# Designing a minibinder against a DjlA domain protein

The target is a co-chaperone DjlA N-terminal domain-containing protein from Hyphomicrobiales.

Target sequence: MALGWLRERGEELRKQAGDTLKRFQNQKMLDALTGGCAWLASADGTISGEEKRKMLNFMRVSPEMNVFETKAVLTSFSSIADTFEVDYEFGRIEAVRRIALIKDDAAAANVLVRLVCIIGGSDGTFDADEKKVVREICHLLDLDPAQFDV

Starting binder: SLTKKQKKRTERMLKEARKLIKEANKKLTKEDATLLAIVYLQFMEDLQNGNFEKGKFFIRMLKEIVAELN

Backbone model:
């Protein structure tokens, strides 16, 4: 059945992304990932407490985050999400800084954008503001936005 | 890198897949919708690499998923 195929194929691909994270510097990749997710959650220029909680929950329940301790994810995400809450441009500058740390590793960059899309898109398709954020991340990483449907 | 014709084919297939995914997401569980997003990203990469046979297979599977949910 096609649903069975979806589940098996999806779990296989999810494992591959997790294995890739194990291969990279976990702290740099974690900070880039949480930076991208916080930026996406703030795409309309603001982030509410509910939006922060929802994004943390998506990251916490996502199997591909298995390579990171829950407390490390919380600490890394909360730091930048709080910055976005104070001032969007300060948050964006910090997100850019975090993402730039993995810019010269094309494999890490590709995985980063893929994971941001998976985690950030958990409640549906992206709106225009969210697509703009993903496009900006792609440009920072020299990746083609069309590859990610944005 | 893709030719001009391949880029147009990619865009058409992406539009078709997005339409089917919107339909499936009306009835999928949250967990299955997350898995679908993961497989969709692989589909995008397959098309970018010129692997349109894998892309066609994914679209066929999407149609079957929508049919199973109805």
């Amino acid at each position: 059945m096609a649903l069975g195929w979806l589940r098996e194929r999806g779990e296989e691909l999810r494992k591959q992304a997790g294995d890739t994270l194990k291969r990279f510097q976990n702290q740099k990749m974690l900070d880039a990932l949480t930076g991208g997710c916080a930026w996406l959650a703030s795409a309309d220029g603001t982030i509410s407490g509910e939006e922060k909680r929802k994004m943390l929950n998506f990251m916490r329940v996502s199997p591909e985050m298995n390579v990171f301790e829950t407390k490390a994810v919380l600490t890394s995400f909360s730091s930048i999400a709080d910055t976005f809450e104070v001032d969007y441009e300060f948050g964006r500058i910090e997100a850019v800084r975090r993402i730039a740390l993995i810019k010269d590793d094309a494999a890490a960059a590709n995985v980063l954008v893929r994971l941001v899309c998976i985690i950030g898109g958990s409640d549906g398709t992206f709106d225009a503001d969210e697509k703009k954020v993903v496009r900006e991340i792609c440009h920072l990483l020299d990746l083609d936005p069309a590859q990610f449907d944005v | 890198s893709l030719t001009k014709k391949q880029k147009k084919r990619t865009e058409r297939m992406l539009k078709e897949a997005r339409k089917l995914i919107k339909e499936a997401n009306k009835k999928l569980t949250k967990e299955d919708a997350t898995l679908l997003a993961i497989v969709y990203l692989q589909f995008m990469e397959d098309l970018q690499n010129g692997n349109f046979e894998k892309g066609k297979f994914f679209i066929r599977m999407l149609k079957e998923i929508v049919a199973e949910l109805n």

Every structure and binding effect described here is computed, and none has been measured.

## Helices 2 and 3 of the binder

Round 1 puts isoleucine in place of the binder's Leu36, and leucine in place of both Met44 and Glu68. Predicted binding is essentially unchanged. Ile36 keeps the contact with the target's Leu6. The pose shifts, and Leu44 reaches the target's Phe148 and Asp149, where methionine has no steady partner. Leu68, however, cannot make glutamate's hydrogen bonds to the backbone of target Ala2 and Leu3. Gains and losses may cancel, and the starting design remains the reference.

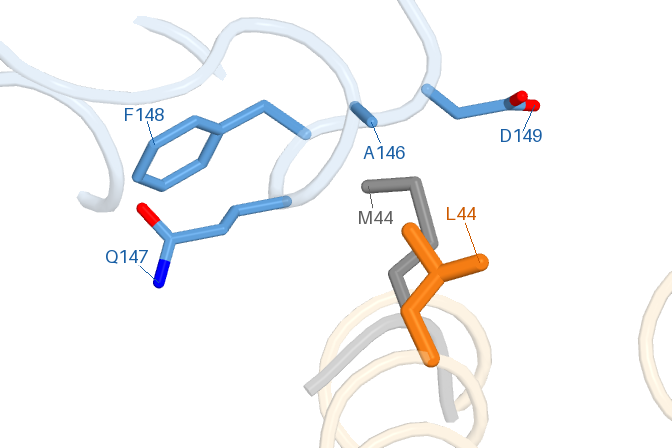
Leucine in place of Met44 near target Phe148 and Asp149, with the old side chain gray, the new one orange and target residues blue. Dashes in these pictures mark polar contacts in a single prediction; the description keeps to bonds found in a majority of the models.

Round 2, with glutamate in place of Arg18, glutamine in place of Leu36 and alanine in place of Glu45, is predicted to weaken binding. No reliable pose emerges. Of the original residues, only Leu36 has a steady contact, so a polar group against the target's Leu6 is a possible cause, though the mutations cannot be separated.

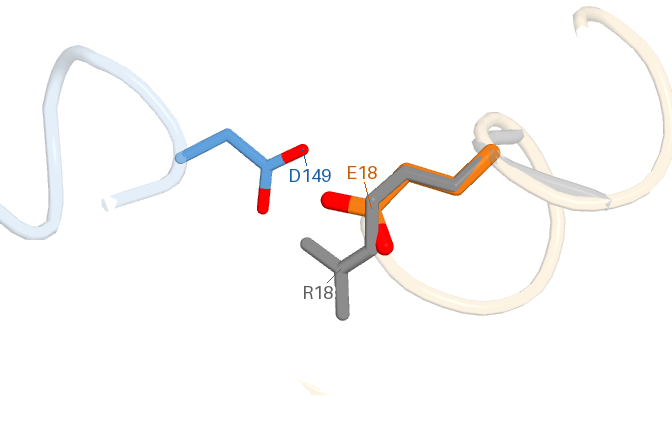
Glutamate in place of Arg18 near target Asp149, with the variant overlaid on the earlier pose.

In round 3, valine in place of Thr34 leaves the expected affinity about the same. Threonine only grazes the target's Arg14, and valine brushes Arg14 and Asn66. Trading a hydroxyl for a methyl probably matters little with so little contact.

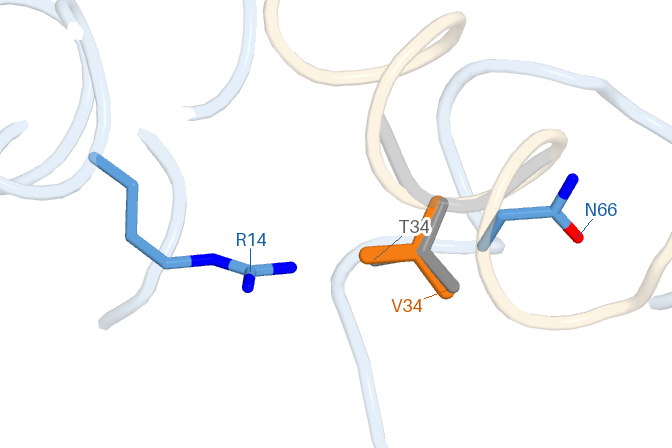
Valine in place of Thr34 near target Arg14 and Asn66, with the old binder overlaid on the new pose.

Round 4 tests valine in place of Ile38, which is expected to reduce affinity. Isoleucine rests on the target's Leu13. Valine, in a shifted pose, meets Arg14 and Ile118 as well. More neighbours need not mean a better fit, and the shorter side chain may fill this space less well.

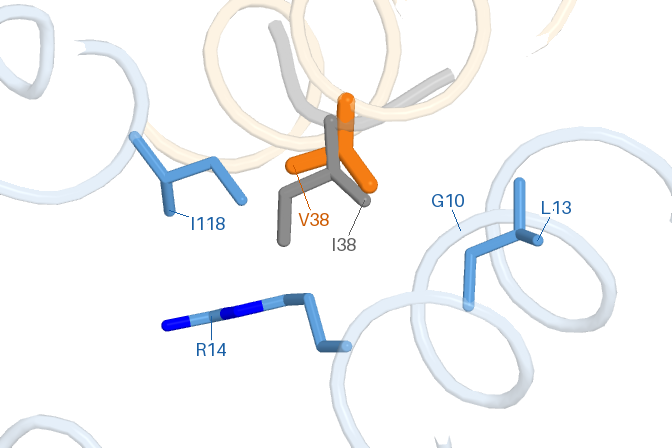
Valine in place of Ile38 among target Leu13, Arg14 and Ile118.

Arginine in place of Ile65, in round 5, is predicted to weaken binding greatly. Isoleucine on helix 3 covers the target's Ala2 and Leu6, while the variant has no dependable pose. A long, charged side chain is presumably costly to bury on this nonpolar patch.

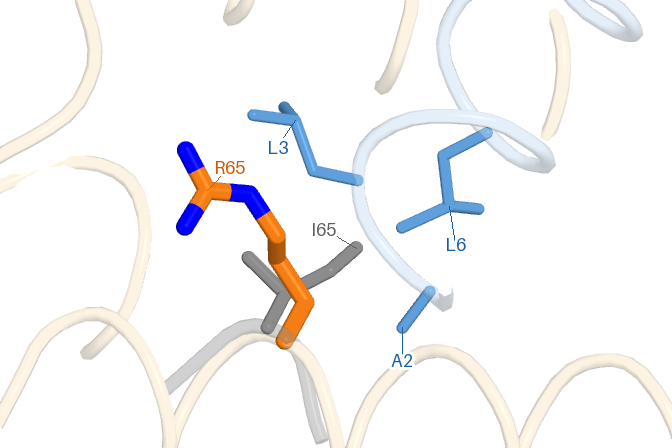
Arginine in place of Ile65 beside target Ala2, Leu3 and Leu6.

Round 6 introduces methionine in place of Phe57, with little effect on predicted binding. The phenyl ring lies against the target's Trp5, which methionine only skims. The binder's Phe58 and Met61 also cover that tryptophan, perhaps making Phe57 dispensable. The reference is still the starting design.

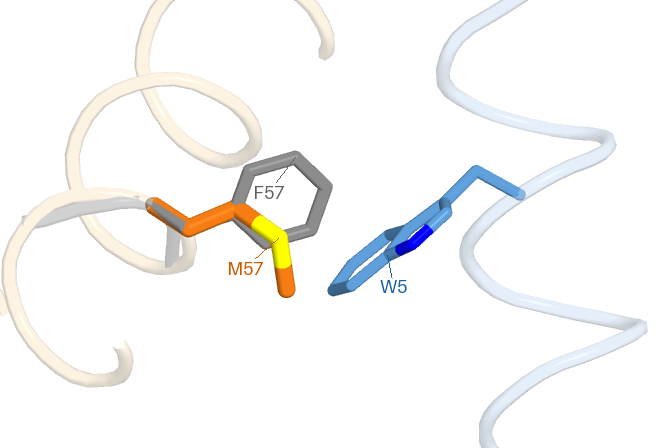
Methionine in place of Phe57 beside target Trp5, with the old binder overlaid on the new pose.

## Around the target's C-terminus

With valine in place of Met44, the round 7 design is expected to be a much stronger binder, and it becomes the reference. Methionine has no lasting contact, whereas valine settles against the target's Gln147, Phe148 and Asp149. The pose shifts, and the binder's Gln48 hydrogen-bonds to the backbone of target Ala146. A compact side chain, branched at its beta carbon, may let helix 2 seat against the target's tail better than flexible methionine does.

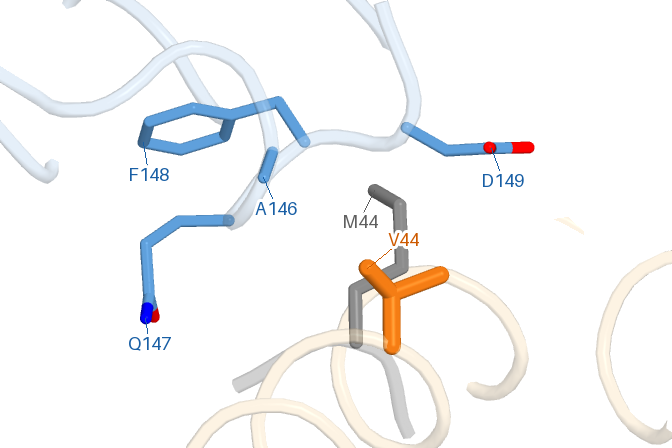
Valine in place of Met44 beside target Gln147, Phe148 and Asp149.

Round 8 combines isoleucine in place of Leu35, phenylalanine in place of Leu41 and tyrosine in place of Phe58. Together they are predicted to weaken binding sharply. Position 35 moves from the target's Arg7, Gly10 and Glu11 to Leu6 and Arg7. Position 41 keeps target Ile118 and Phe148 but exchanges Arg114 for Cys117. Tyr58 stays on target Trp5 and adds a hydrogen bond to Arg9, yet the binder's Glu31 loses its salt bridge with target Arg14. The altered shapes may disturb how helix 2 sits, but no single mutation can be blamed.

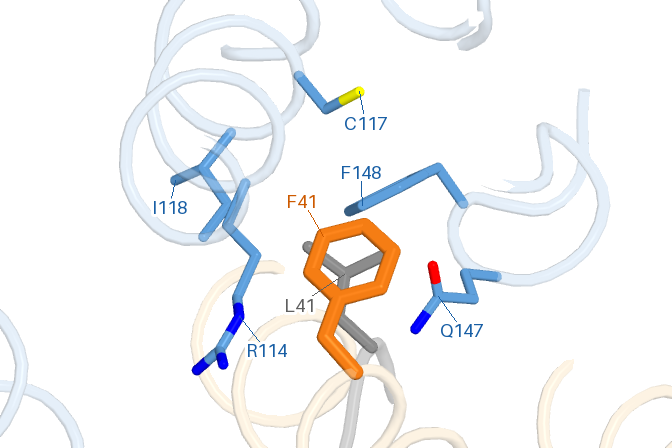
Phenylalanine in place of Leu41 among target Arg114, Cys117, Ile118 and Phe148.

Round 9 has asparagine in place of Leu41, glutamine in place of Glu45 and glutamine in place of Asn70, and is expected to reduce affinity. Asn41 gives up leucine's packing and only grazes the target's Gln147. Neutral Gln45 cannot keep the salt bridge with target Arg114, and position 70 has no steady contact either way. Both the lost packing and the lost charge pair could contribute.

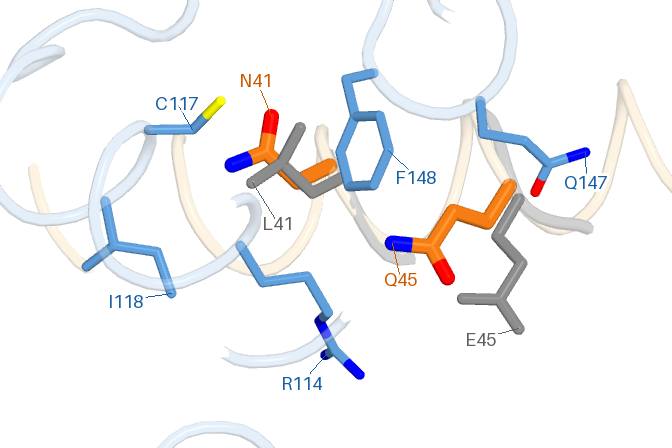
Asparagine in place of Leu41 and glutamine in place of Glu45, near target Arg114, Ile118 and Phe148.

## The target's Gly121 loop and the length of helix 2

In round 10, arginine in place of Ala37 leaves predicted binding level with the reference, and is not kept. Unlike alanine, arginine reaches the target's Gly121 and Gly124 and hydrogen-bonds to their backbone. The cost of ordering and desolvating a long, charged side chain may offset these bonds.

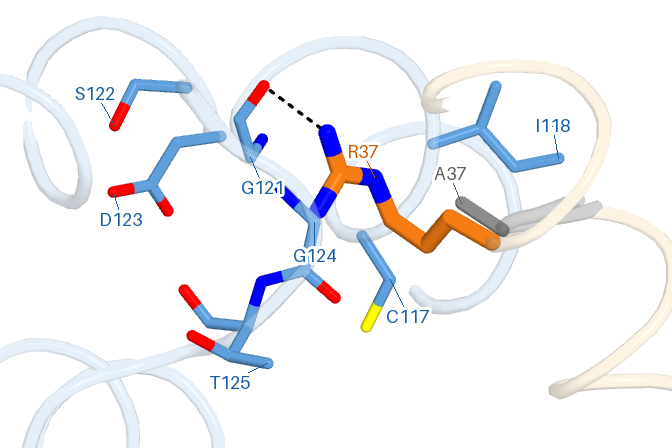
Arginine in place of Ala37 beside the target loop containing Gly121 and Gly124.

Round 11 brings asparagine in place of Arg18, glutamate in place of Leu35 and leucine in place of Met61. This design is expected to be a far weaker binder, and no trustworthy pose is found. In the reference, Arg18 pairs with the target's Asp149, Leu35 lies on target Arg7, Gly10 and Glu11, and Met61 covers target Ala2 and Trp5. Removing a salt bridge and placing an acid near Glu11 are both plausible causes.

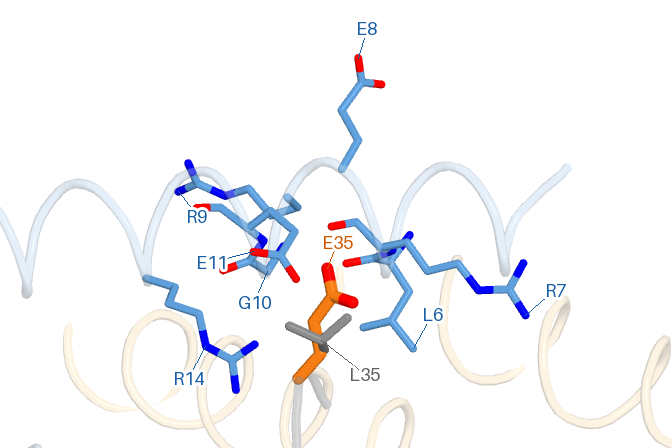
Glutamate in place of Leu35 near target Arg7, Gly10 and Glu11, with the variant overlaid on the earlier pose.

Isoleucine in place of Val44, in round 12, is expected to leave affinity much as it is. It keeps the target's Gln147 and Asp149 but loses Phe148, and the binder's Gln48 releases target Ala146. Meanwhile, binder Thr34 gains a hydrogen bond to the backbone of target Ser122. Either beta-branched residue seems to suit the position, and valine stays.

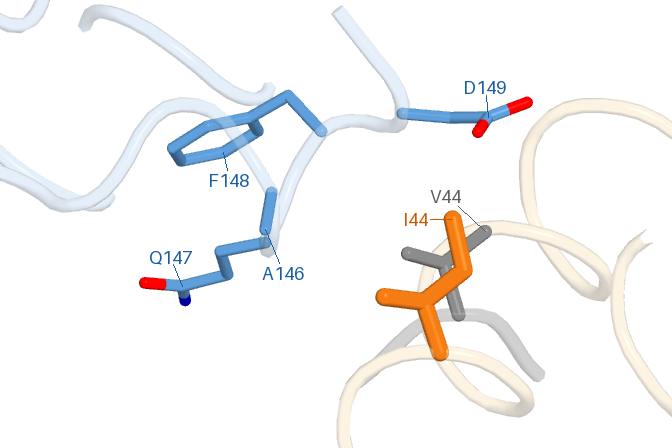
Isoleucine in place of Val44 beside target Gln147, Phe148 and Asp149.

Round 13 uses glutamine in place of Lys30, arginine in place of Ala37 and histidine in place of Tyr40. The combination is predicted to strengthen binding and becomes the reference. Gln30 brushes the target's Phe58 and Ser122, where lysine has no steady contact. Arg37 again bonds to the backbone of target Gly121 and Gly124, while His40 preserves tyrosine's hydrogen bond to target Asp149. The binder's Asn25 also gains a bond to the backbone of target Asp123. Since Arg37 alone makes no clear difference, the gain probably needs at least one of the other mutations.

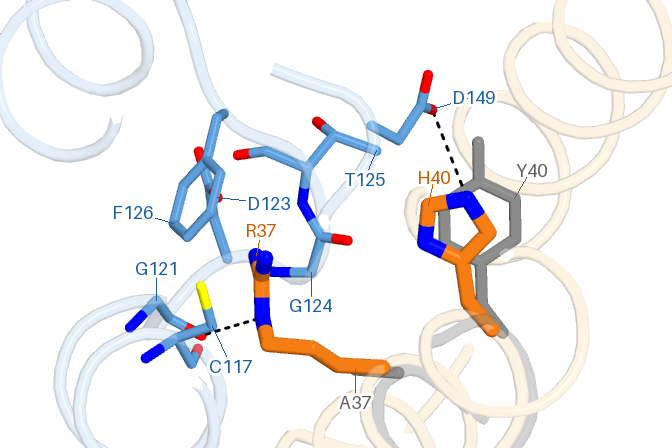
Arginine in place of Ala37 and histidine in place of Tyr40, near target Gly121, Gly124 and Asp149.

Round 14 puts proline in place of Leu41 and is expected to reduce affinity severely. Leucine sits against the target's Cys117, Ile118 and Phe148, whereas proline merely grazes Arg114. Proline also lacks the backbone NH that a helix needs, so it probably distorts helix 2 besides vacating a hydrophobic site.

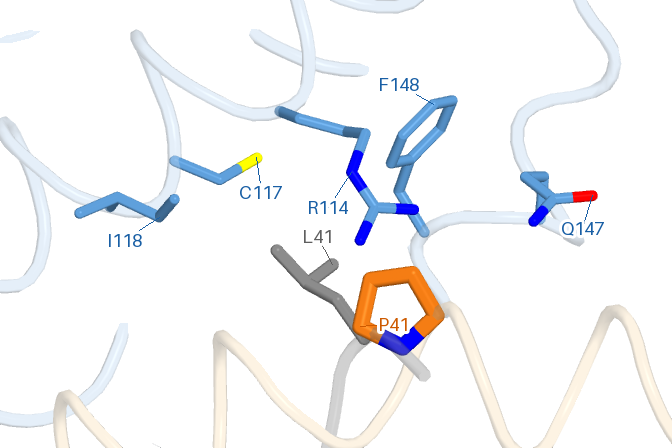
Proline in place of Leu41 near target Arg114, Cys117, Ile118 and Phe148.

With glutamate in place of Leu36, glutamine in place of Arg37 and asparagine in place of Glu68, round 15 is expected to give a weaker binder. Glu36 still meets the target's Leu6, but sets a charge against a nonpolar side chain. Gln37 loses arginine's hydrogen bonds to the target loop, and Asn68 loses those to the backbone of target Ala2 and Leu3. Any of these could account for the decline.

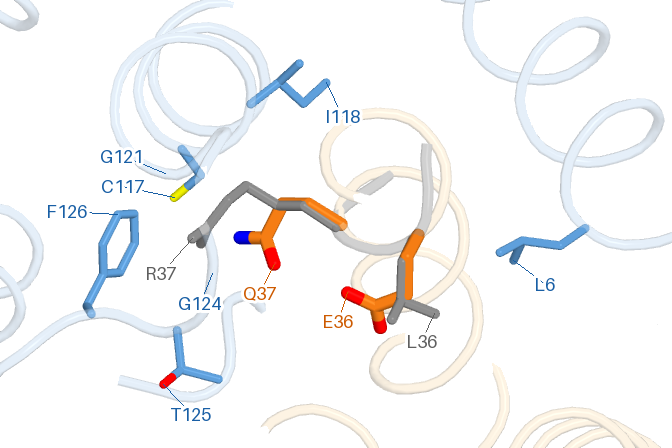
Glutamine in place of Arg37 and glutamate in place of Leu36, near target Gly121, Gly124 and Leu6.

In round 16, phenylalanine in place of Ile38 is predicted to strengthen binding, and it is kept. The ring retains isoleucine's contacts with the target's Leu13, Arg14 and Ile118 and extends to Leu115. Taken with the valine result, this suggests a space between target helices that rewards hydrophobic bulk.

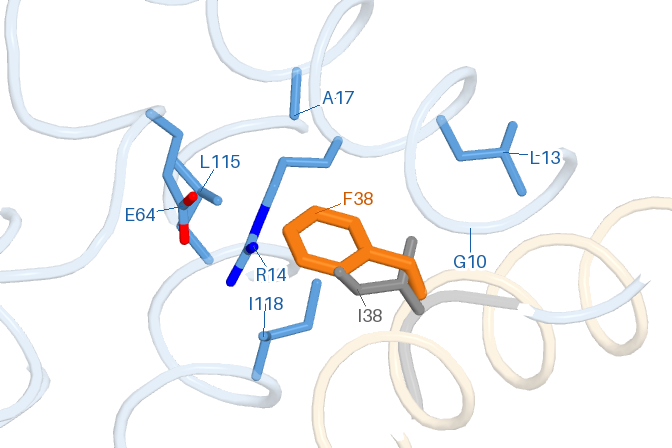
Phenylalanine in place of Ile38 among target Leu13, Arg14, Leu115 and Ile118.

## What the target asks of a binder

The round 16 design is the best overall, carrying Gln30, Arg37, Phe38, His40 and Val44. It is expected to be a much stronger binder than the starting design, and its interface is modelled with confidence.

Final binder: SLTKKQKKRTERMLKEARKLIKEANKKLTQEDATLLRFVHLQFVEDLQNGNFEKGKFFIRMLKEIVAELN

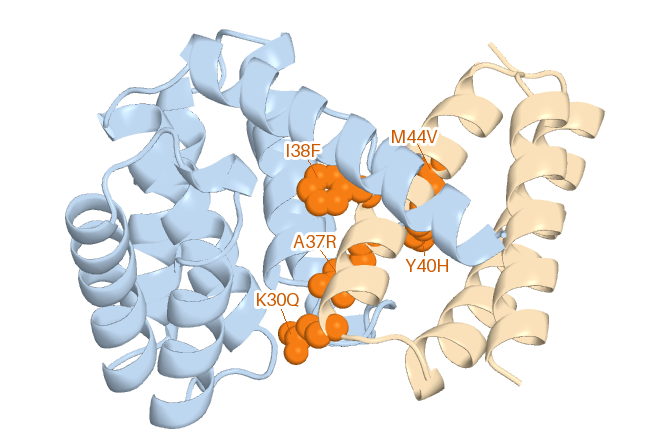
The final complex, with the target pale blue, the binder pale orange and side chains that differ from the start as orange spheres.

The predictions favor a hydrophobic face on binder helix 2: a large aromatic residue at 38 against target Leu13, Leu115 and Ile118, leucine at 41 against Ile118 and Phe148, and valine or isoleucine at 44 against the target's tail. The target's N-terminal helix appears to prefer nonpolar partners, most clearly Ile65. Leu35 and Leu36 fit this pattern, though they change only alongside other mutations. Binder positions 34 and 57 tolerate the substitutions tried.

Polar contacts frame this core. Binder Arg18, Glu31 and Asp32 pair with target Asp149, Arg14 and Arg7, respectively, while binder Arg37, Gln48 and Glu68 bond to the target's backbone. Their individual value is less certain, and Arg37 accompanies a predicted gain only together with Gln30 and His40.

The predictions disfavor shrinking position 38, proline at 41 and arginine at 65. With less certainty, they also argue against polar or charged residues at 35, 36 and 41.